# Side-chain edits at the interface of a minibinder and a DUF1795 domain-containing protein

An isoleucine on a loop, directly beside an aspartate, gives the site studied here its most distinctive feature: a hydrophobic knob next to a negative charge. It belongs to the target, a DUF1795 domain-containing protein from Diaphorobacter. The starting design was a 90-residue minibinder that met this site with two helices. All structures and outcomes described here were predicted computationally, and none has been tested by experiment.

Target sequence: MPSGVLKLEMPKGYTELSSAEIDTKFGRNGRKPLKAYGNAKRTSTVSVTWSEMKKSLSQSSLPELKEAMENVMPKLTPGLAFNDSNMVKIGARQWVLLDSTVPAIDTELRNVMYLSDMGGNMVGVNFNSTVQEFSSQQKAFETSAQTLKVD

Starting design: MSEEEEEKFDKKFDKKLLKYKKSYQKVKAEYHIQLVQKFQNNIFDFIEYYQDDPEDPEKIPEEAEKAFREFVREMRKDMLKELKKLEKGK

Backbone model:
């Protein structure tokens, strides 16, 4: 069970996916986000993930995690290219920002991932869209991300 | 599968996408989401590996890239099956 509270304001027009939608769209490989939201067509999504950490994650260990991810993500996903990889401050907390483009079926996907510690464990917020749709979604994603709080 | 067999499959897949392009547009978003989910799950699997304090924390499990390529191949096969069903149901 998560220890702590993550707060996030969704982009305008995004609504929460039902449990059935999550099971259908995200359940293929066993891991499911805690919550997921999508635009009306469900072609762009925001998902919230949580991972229990054996070794406690902290604000001070985030840069080491970021560096490991920078080196590994292209190996995990052939063709992945970073658009940005950085430490960013949102409110009182540091977040790992991992912004990448991944080859897909007939286009590329843009995945903007924010990671931080919450009660020693890891919380993640993932904004996804096709690269074509991303140009119209980018500002909304950035505005949403700036509302992130961990209490 | 050999590189020649993979290239042949890729060419065949591309041709089928063109042949079934209208049906593909109907299912595209769902397969798009599945790929994103696999990508995210690979990240979480790596984080679990990272927590086990490996000698080289930036090294990934030997089979990780192979597993991702296999997932993409199976997803494409599943998509072709669904597209064929949609074309029959016209």
């Amino acid at each position: 069970m998560p220890s702590g509270v993550l707060k996030l304001e969704m982009p305008k027009g995004y609504t929460e996916l039902s449990s059935a939608e999550i099971d259908t769209k995200f359940g293929r490989n066993g891991r499911k986000p805690l919550k997921a939201y999508g635009n009306a067509k469900r072609t762009s999504t925001v998902s919230v993930t949580w991972s229990e950490m054996k070794k406690s994650l902290s604000q001070s260990s985030l840069p080491e995690l970021k560096e490991a991810m920078e080196n590994v993500m292209p190996k995990l996903t052939p063709g992945l290219a970073f658009n940005d990889s950085n430490m960013v401050k949102i409110g009182a907390r540091q977040w790992v920002l991992l912004d990448s483009t991944v080859p897909a079926i007939d286009t590329e996907l843009r995945n903007v991932m924010y990671l931080s510690d919450m009660g020693g464990n890891m919380v993640g917020v993932n904004f996804n869209s096709t690269v074509q749709e991303f140009s119209s979604q980018q500002k909304a994603f950035e505005t949403s991300a700036q509302t992130l709080k961990v209490d | 599968m050999s590189e020649e067999e993979e290239e042949k499959f890729d060419k065949k897949f591309d041709k089928k996408l063109l042949k079934y392009k209208k049906s593909y547009q109907k299912v595209k978003a769902e397969y798009h989401i599945q790929l994103v989910q696999k990508f995210q799950n690979n990240i979480f699997d790596f984080i679990e590996y990272y927590q086990d304090d490996p000698e080289d924390p930036e090294k990934i499990p030997e089979e990780a890239e192979k597993a991702f390529r296999e997932f993409v191949r199976e997803m494409r096969k599943d998509m072709l099956k669904e597209l064929k069903k949609l074309e029959k149901g016209k």

## F68Y

Binder F68, on the second helix, lay against target T77 and P78. Binding was evaluated for F68Y, which was predicted to help, and the variant became the working design. The tyrosine kept the same partners, while binder E58 exchanged a hydrogen bond to target N71 for a salt bridge with K75. The contacts of the ring itself did not explain the gain.

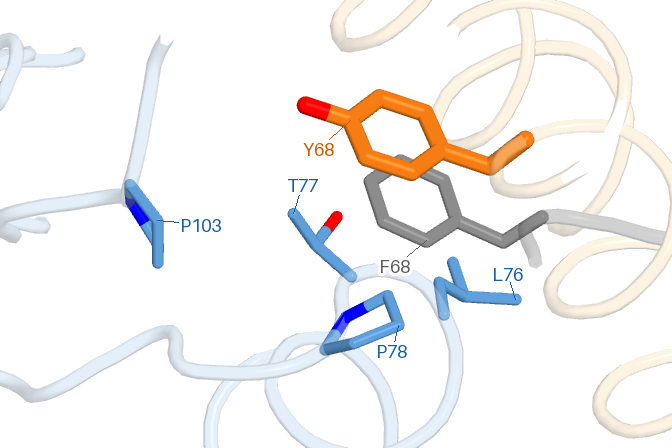
F68Y, with the old side chain in gray, the new one in orange, and target L76, T77, P78 and P103 in blue. Here and below, any dashes link polar atoms that lie close in one sampled model; the text goes by what most predictions agree on, which may be fewer bonds.

## H32Q and F44Q

On the binder's first helix, H32 touched target I105 and L109, and F44 touched target R31, T49 and M122. When H32Q and F44Q were modeled together, the complex was destabilized, and the pair was dropped. Q32 retained only L109, while Q44 kept R31 and hydrogen-bonded to the backbone of target W50. Lost packing may have outweighed the new bond, although neither edit could be blamed separately.

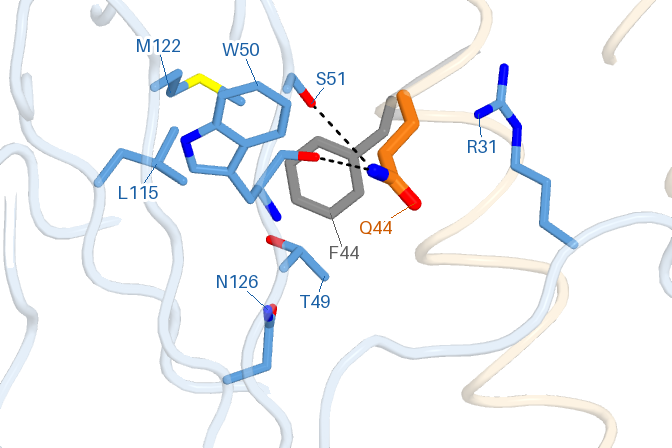
F44Q with target R31, T49, W50 and M122.

## Y24L and F71I

Binder Y24, on the first helix, rested on target I105 and D106 and hydrogen-bonded to the latter; F71, on the second, met target F26. The Y24L and F71I variant was predicted to be a far worse binder than the working design and was discarded. Neither replacement held a steady target contact, suggesting that the smaller aliphatic side chains lacked the reach of the rings.

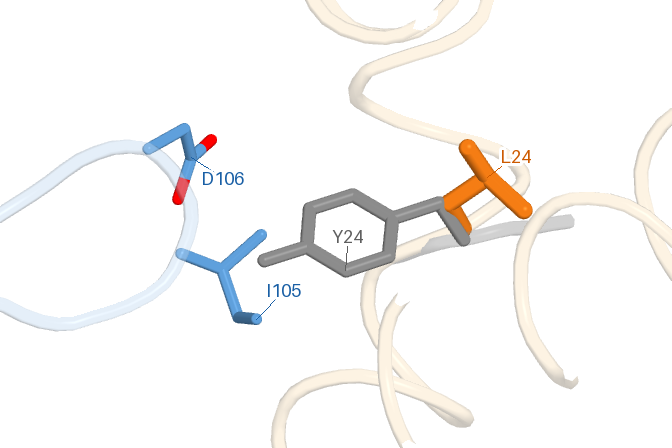
Y24L with target I105 and D106.

## L17F and M75E

Binder L17, on the first helix, grazed target I105 and D106, while M75, on the second, lay against I105. Predicted binding strength for the L17F and M75E variant seemed far lower than for the working design, which was retained. F17 found no lasting partner, and E75 left I105 for a salt bridge with target R28. A carboxylate was probably a poor substitute for nonpolar cover over the isoleucine, though its effect was not isolated.

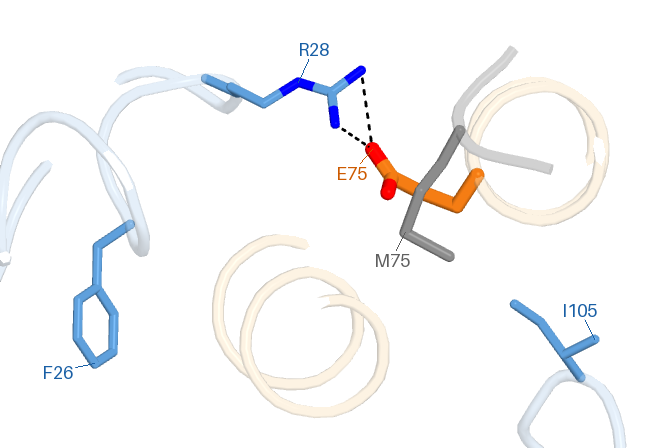
M75E with target F26, R28 and I105.

## H32K and F71Y

The edits H32K and F71Y altered the binder histidine touching target I105 and L109 and the phenylalanine touching target F26. The variant was computed to bind far less strongly than the working design and was set aside. It could not be placed reliably on the target, so no contacts were available to explain the result.

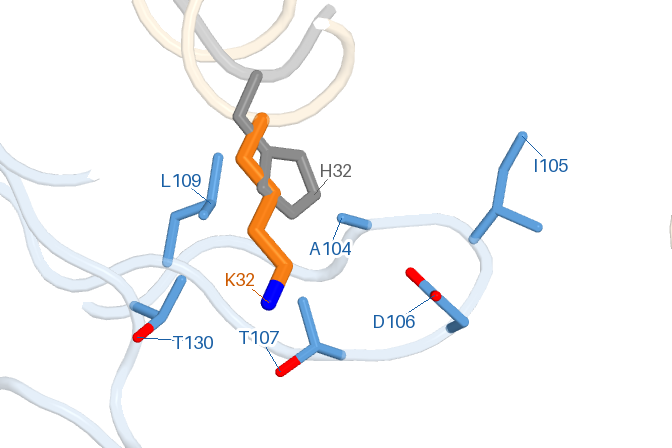
H32K with target I105, D106, L109 and T130.

## Q51G and D78E

Binder Q51, late in the first helix, touched target M53 and hydrogen-bonded to the K54 backbone; D78, on the second helix, had no steady partner. Together, Q51G and D78E neither helped nor hurt predicted binding and were not kept. G51 only brushed target K55, whereas the longer E78 formed a salt bridge with target R28. The loss and gain may have canceled, or both may have mattered little.

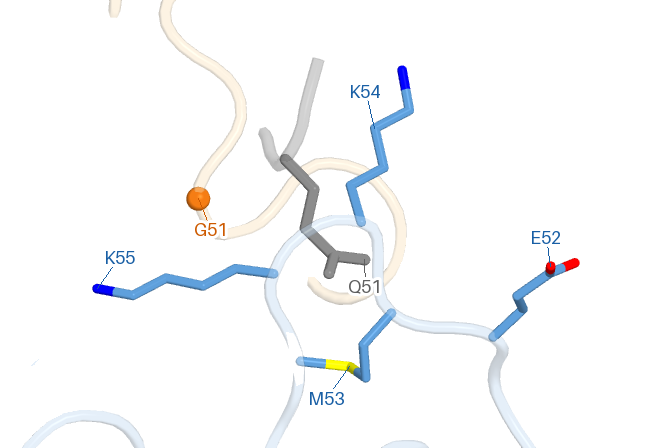
Q51G with target E52, M53, K54 and K55.

## H32Y and P61T

Binder H32 still lay against target I105 and L109, while P61, on the second helix, skimmed target V72, K75 and L76. When H32Y and P61T were modeled, the complex was stabilized, and both entered the working design. Y32 kept the histidine's partners, added target T107 and T130, and hydrogen-bonded to D106, while T61 settled against L76. A larger ring with a polar tip plausibly suited this partly hydrophobic, partly polar patch, but either edit could have contributed.

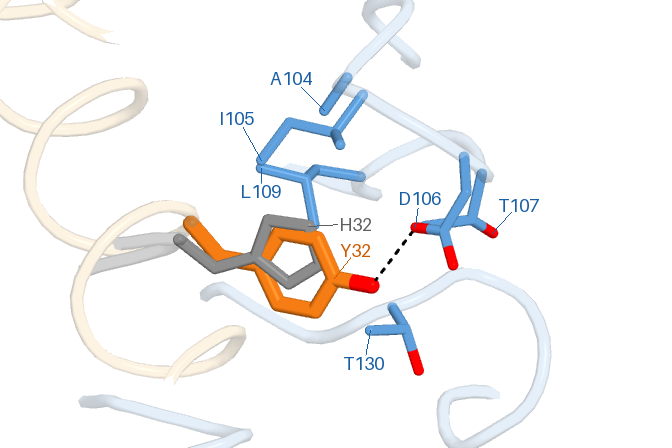
H32Y with target I105, D106, T107, L109 and T130.

## F44V

Binder F44 now contacted target R31, T49, M113, L115 and M122. The F44V variant was predicted to be about as good a binder as the working design, which kept its phenylalanine. Valine reached only R31, so the ring's broad contact with the target's strands apparently contributed less than its extent suggested.

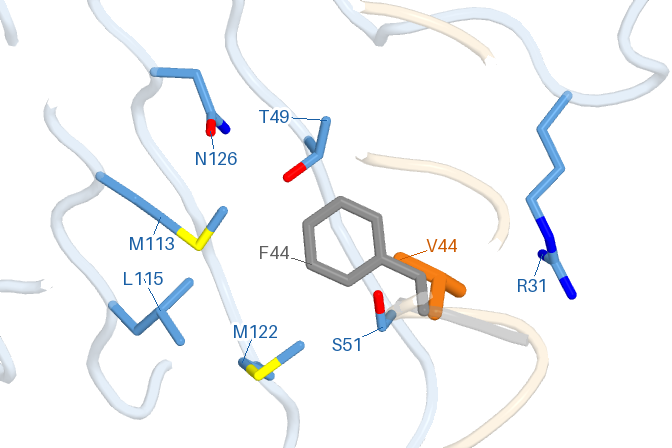
F44V with target R31, T49, M113, L115 and M122.

## I43Y

Binder I43, on the first helix, sat against M69 and M73 of a target helix. Predicted binding strength for the I43Y variant seemed higher than for the working design, and the edit was carried forward. Tyrosine preserved those contacts, extended to target L76, T77 and M113, and hydrogen-bonded to T77. It probably filled this methionine-rich region more completely while finding a partner for its hydroxyl.

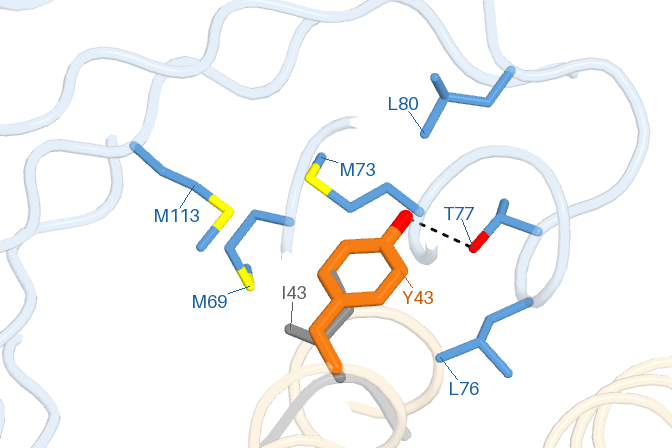
I43Y with target M69, M73, L76, T77 and M113.

## A29L and Y50F

On the binder's first helix, A29 fitted against target R42 and T43, whereas Y50 made no persistent target contact. With A29L and Y50F, the variant was computed to bind far less strongly than the working design and was rejected. Neither new residue engaged the target steadily. Leucine may have been too bulky for the close approach that alanine allowed, although this pair alone could not establish that.

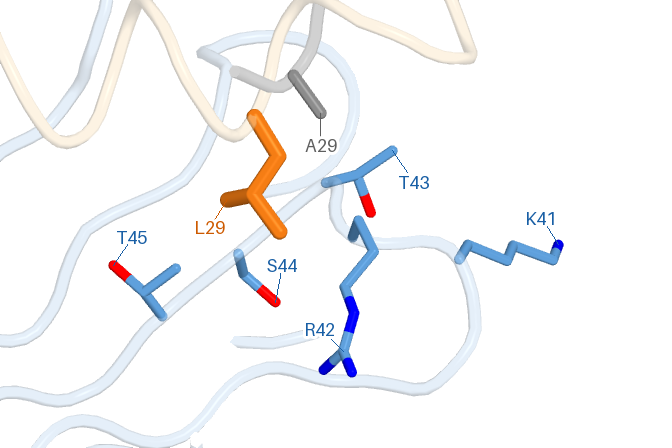
A29L with target K41, R42, T43 and T45.

## Y32M and N42Q

Binder Y32 contacted target I105, T107, L109 and T130 and hydrogen-bonded to D106; N42, further along the same helix, only grazed target L76. Binding was evaluated for Y32M with N42Q, which greatly hurt it in the prediction, and neither was kept. M32 held only L109, and Q42 remained marginal. Loss of the ring and its hydrogen bond seemed the likelier cause, though the edits were not separated.

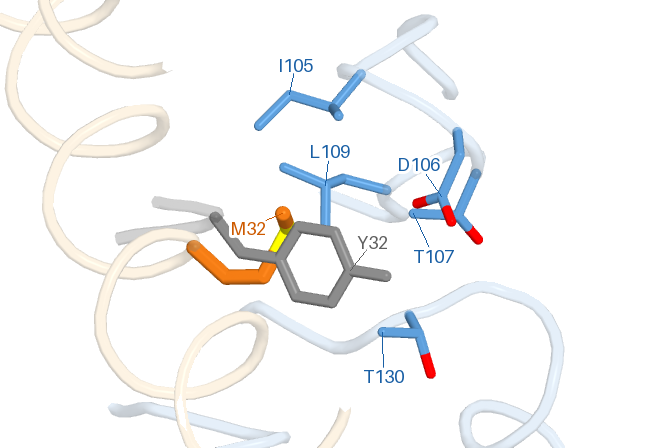
Y32M with target I105, D106, T107, L109 and T130.

## Y50F

Binder Y50, which lacked a steady target partner, was next changed alone. When Y50F was modeled, the complex was destabilized, so tyrosine stayed. F50 also lacked a partner, and the local contacts did not explain the decline, although a salt bridge between binder D53 and target K55 disappeared. The larger decline when A29L accompanied this edit implied that leucine had carried a cost of its own.

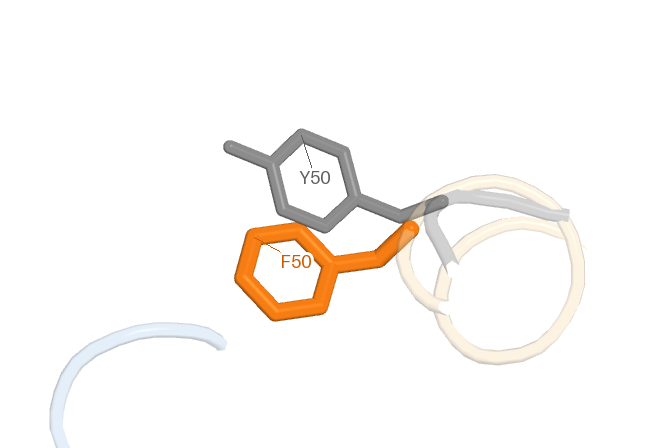
Y50F, with no target residue near enough to be drawn.

## E30Y and T61V

Binder E30, on the first helix, touched target K25, and binder T61 touched target L76. The E30Y and T61V variant was predicted to be a better binder than the working design and replaced it. Y30 lay against target E21 and K25 and hydrogen-bonded to the D23 backbone, while V61 met target K75. Nearby, binder Y31 gained contact with target F26, and binder Q34 also bonded to the D23 backbone. A closer fit along this loop may explain the gain, but the credit belonged to the pair.

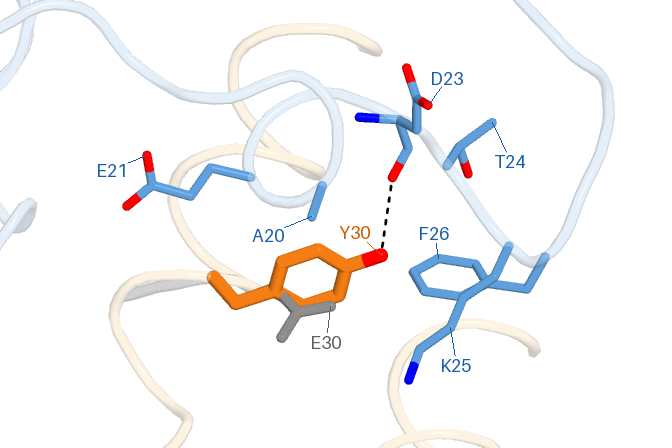
E30Y with target E21, D23, K25 and F26.

## F39M and F44Y

On the binder's first helix, F39 met target V102 and N111, and F44 met target T49, M113 and M122. Predicted binding strength for the F39M and F44Y variant seemed lower than for the working design, so both edits were dropped. M39 added target T77, while Y44 gained target R31 and a hydrogen bond to T49 but lost M113. The contacts gave no clear explanation; methionine's flexibility or the cost of burying a hydroxyl might have contributed.

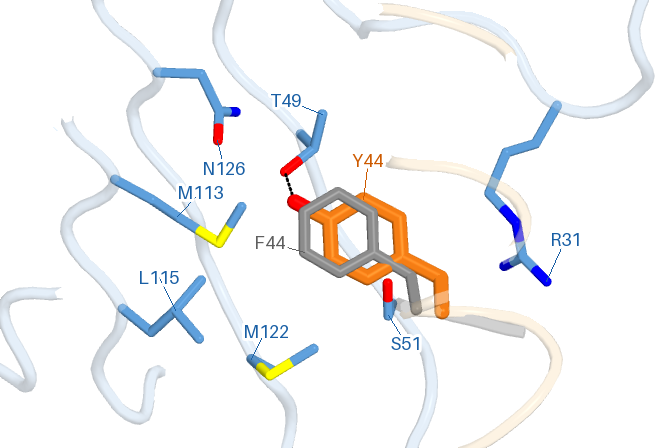
F44Y with target R31, T49, M113 and M122.

## K84R

Binder K84, near the end of the second helix, had no regular contact with the target. The K84R variant was expected to bind about as strongly as the working design and was not adopted. Arginine likewise found no partner, consistent with a charge-preserving edit outside the interface.

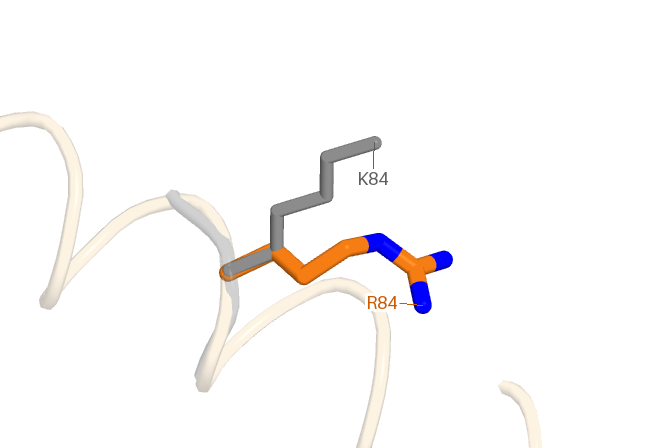
K84R, with no target residue close enough to appear.

## The resulting design

The best design overall carried E30Y, H32Y, I43Y, P61V (by way of threonine) and F68Y. It was predicted to bind far better than the starting design, and its interface was modeled with confidence.

Final design: MSEEEEEKFDKKFDKKLLKYKKSYQKVKAYYYIQLVQKFQNNYFDFIEYYQDDPEDPEKIVEEAEKAYREFVREMRKDMLKELKKLEKGK

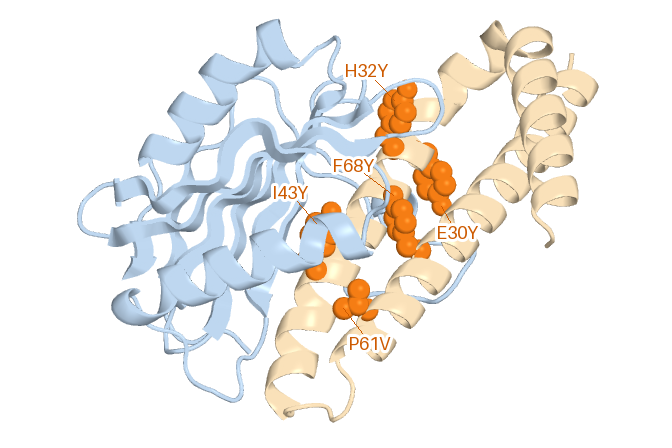
The whole final complex, with the target in pale blue, the binder in pale orange, and side chains that differ from the start as orange spheres.

## What the predictions favored

The binder's first helix carried most of the interface, and the predictions favored tyrosine where a ring could pack and also form a hydrogen bond. The clearest case was binder Y43, among the target's methionines and beside its T77. Binder Y32 at the target's I105 and D106 loop, and Y30 at its D23 to K25 stretch, followed the same pattern, although both arrived in paired edits. On the second helix, tyrosine was preferred to phenylalanine at 68, and valine at 61 accompanied a gain.

Paired edits also supported keeping binder Y24 and the nonpolar M75 around target I105, phenylalanine at 39 and 71, and a small residue at 29. Position 50 favored tyrosine over phenylalanine despite having no steady target contact, whereas 44 tolerated valine and 84 tolerated arginine. The predictions argued against adding bulk at 29 and against variants that removed rings from 24 or 32 or put charge at 32 or 75, where the binder enclosed the target's loop isoleucine.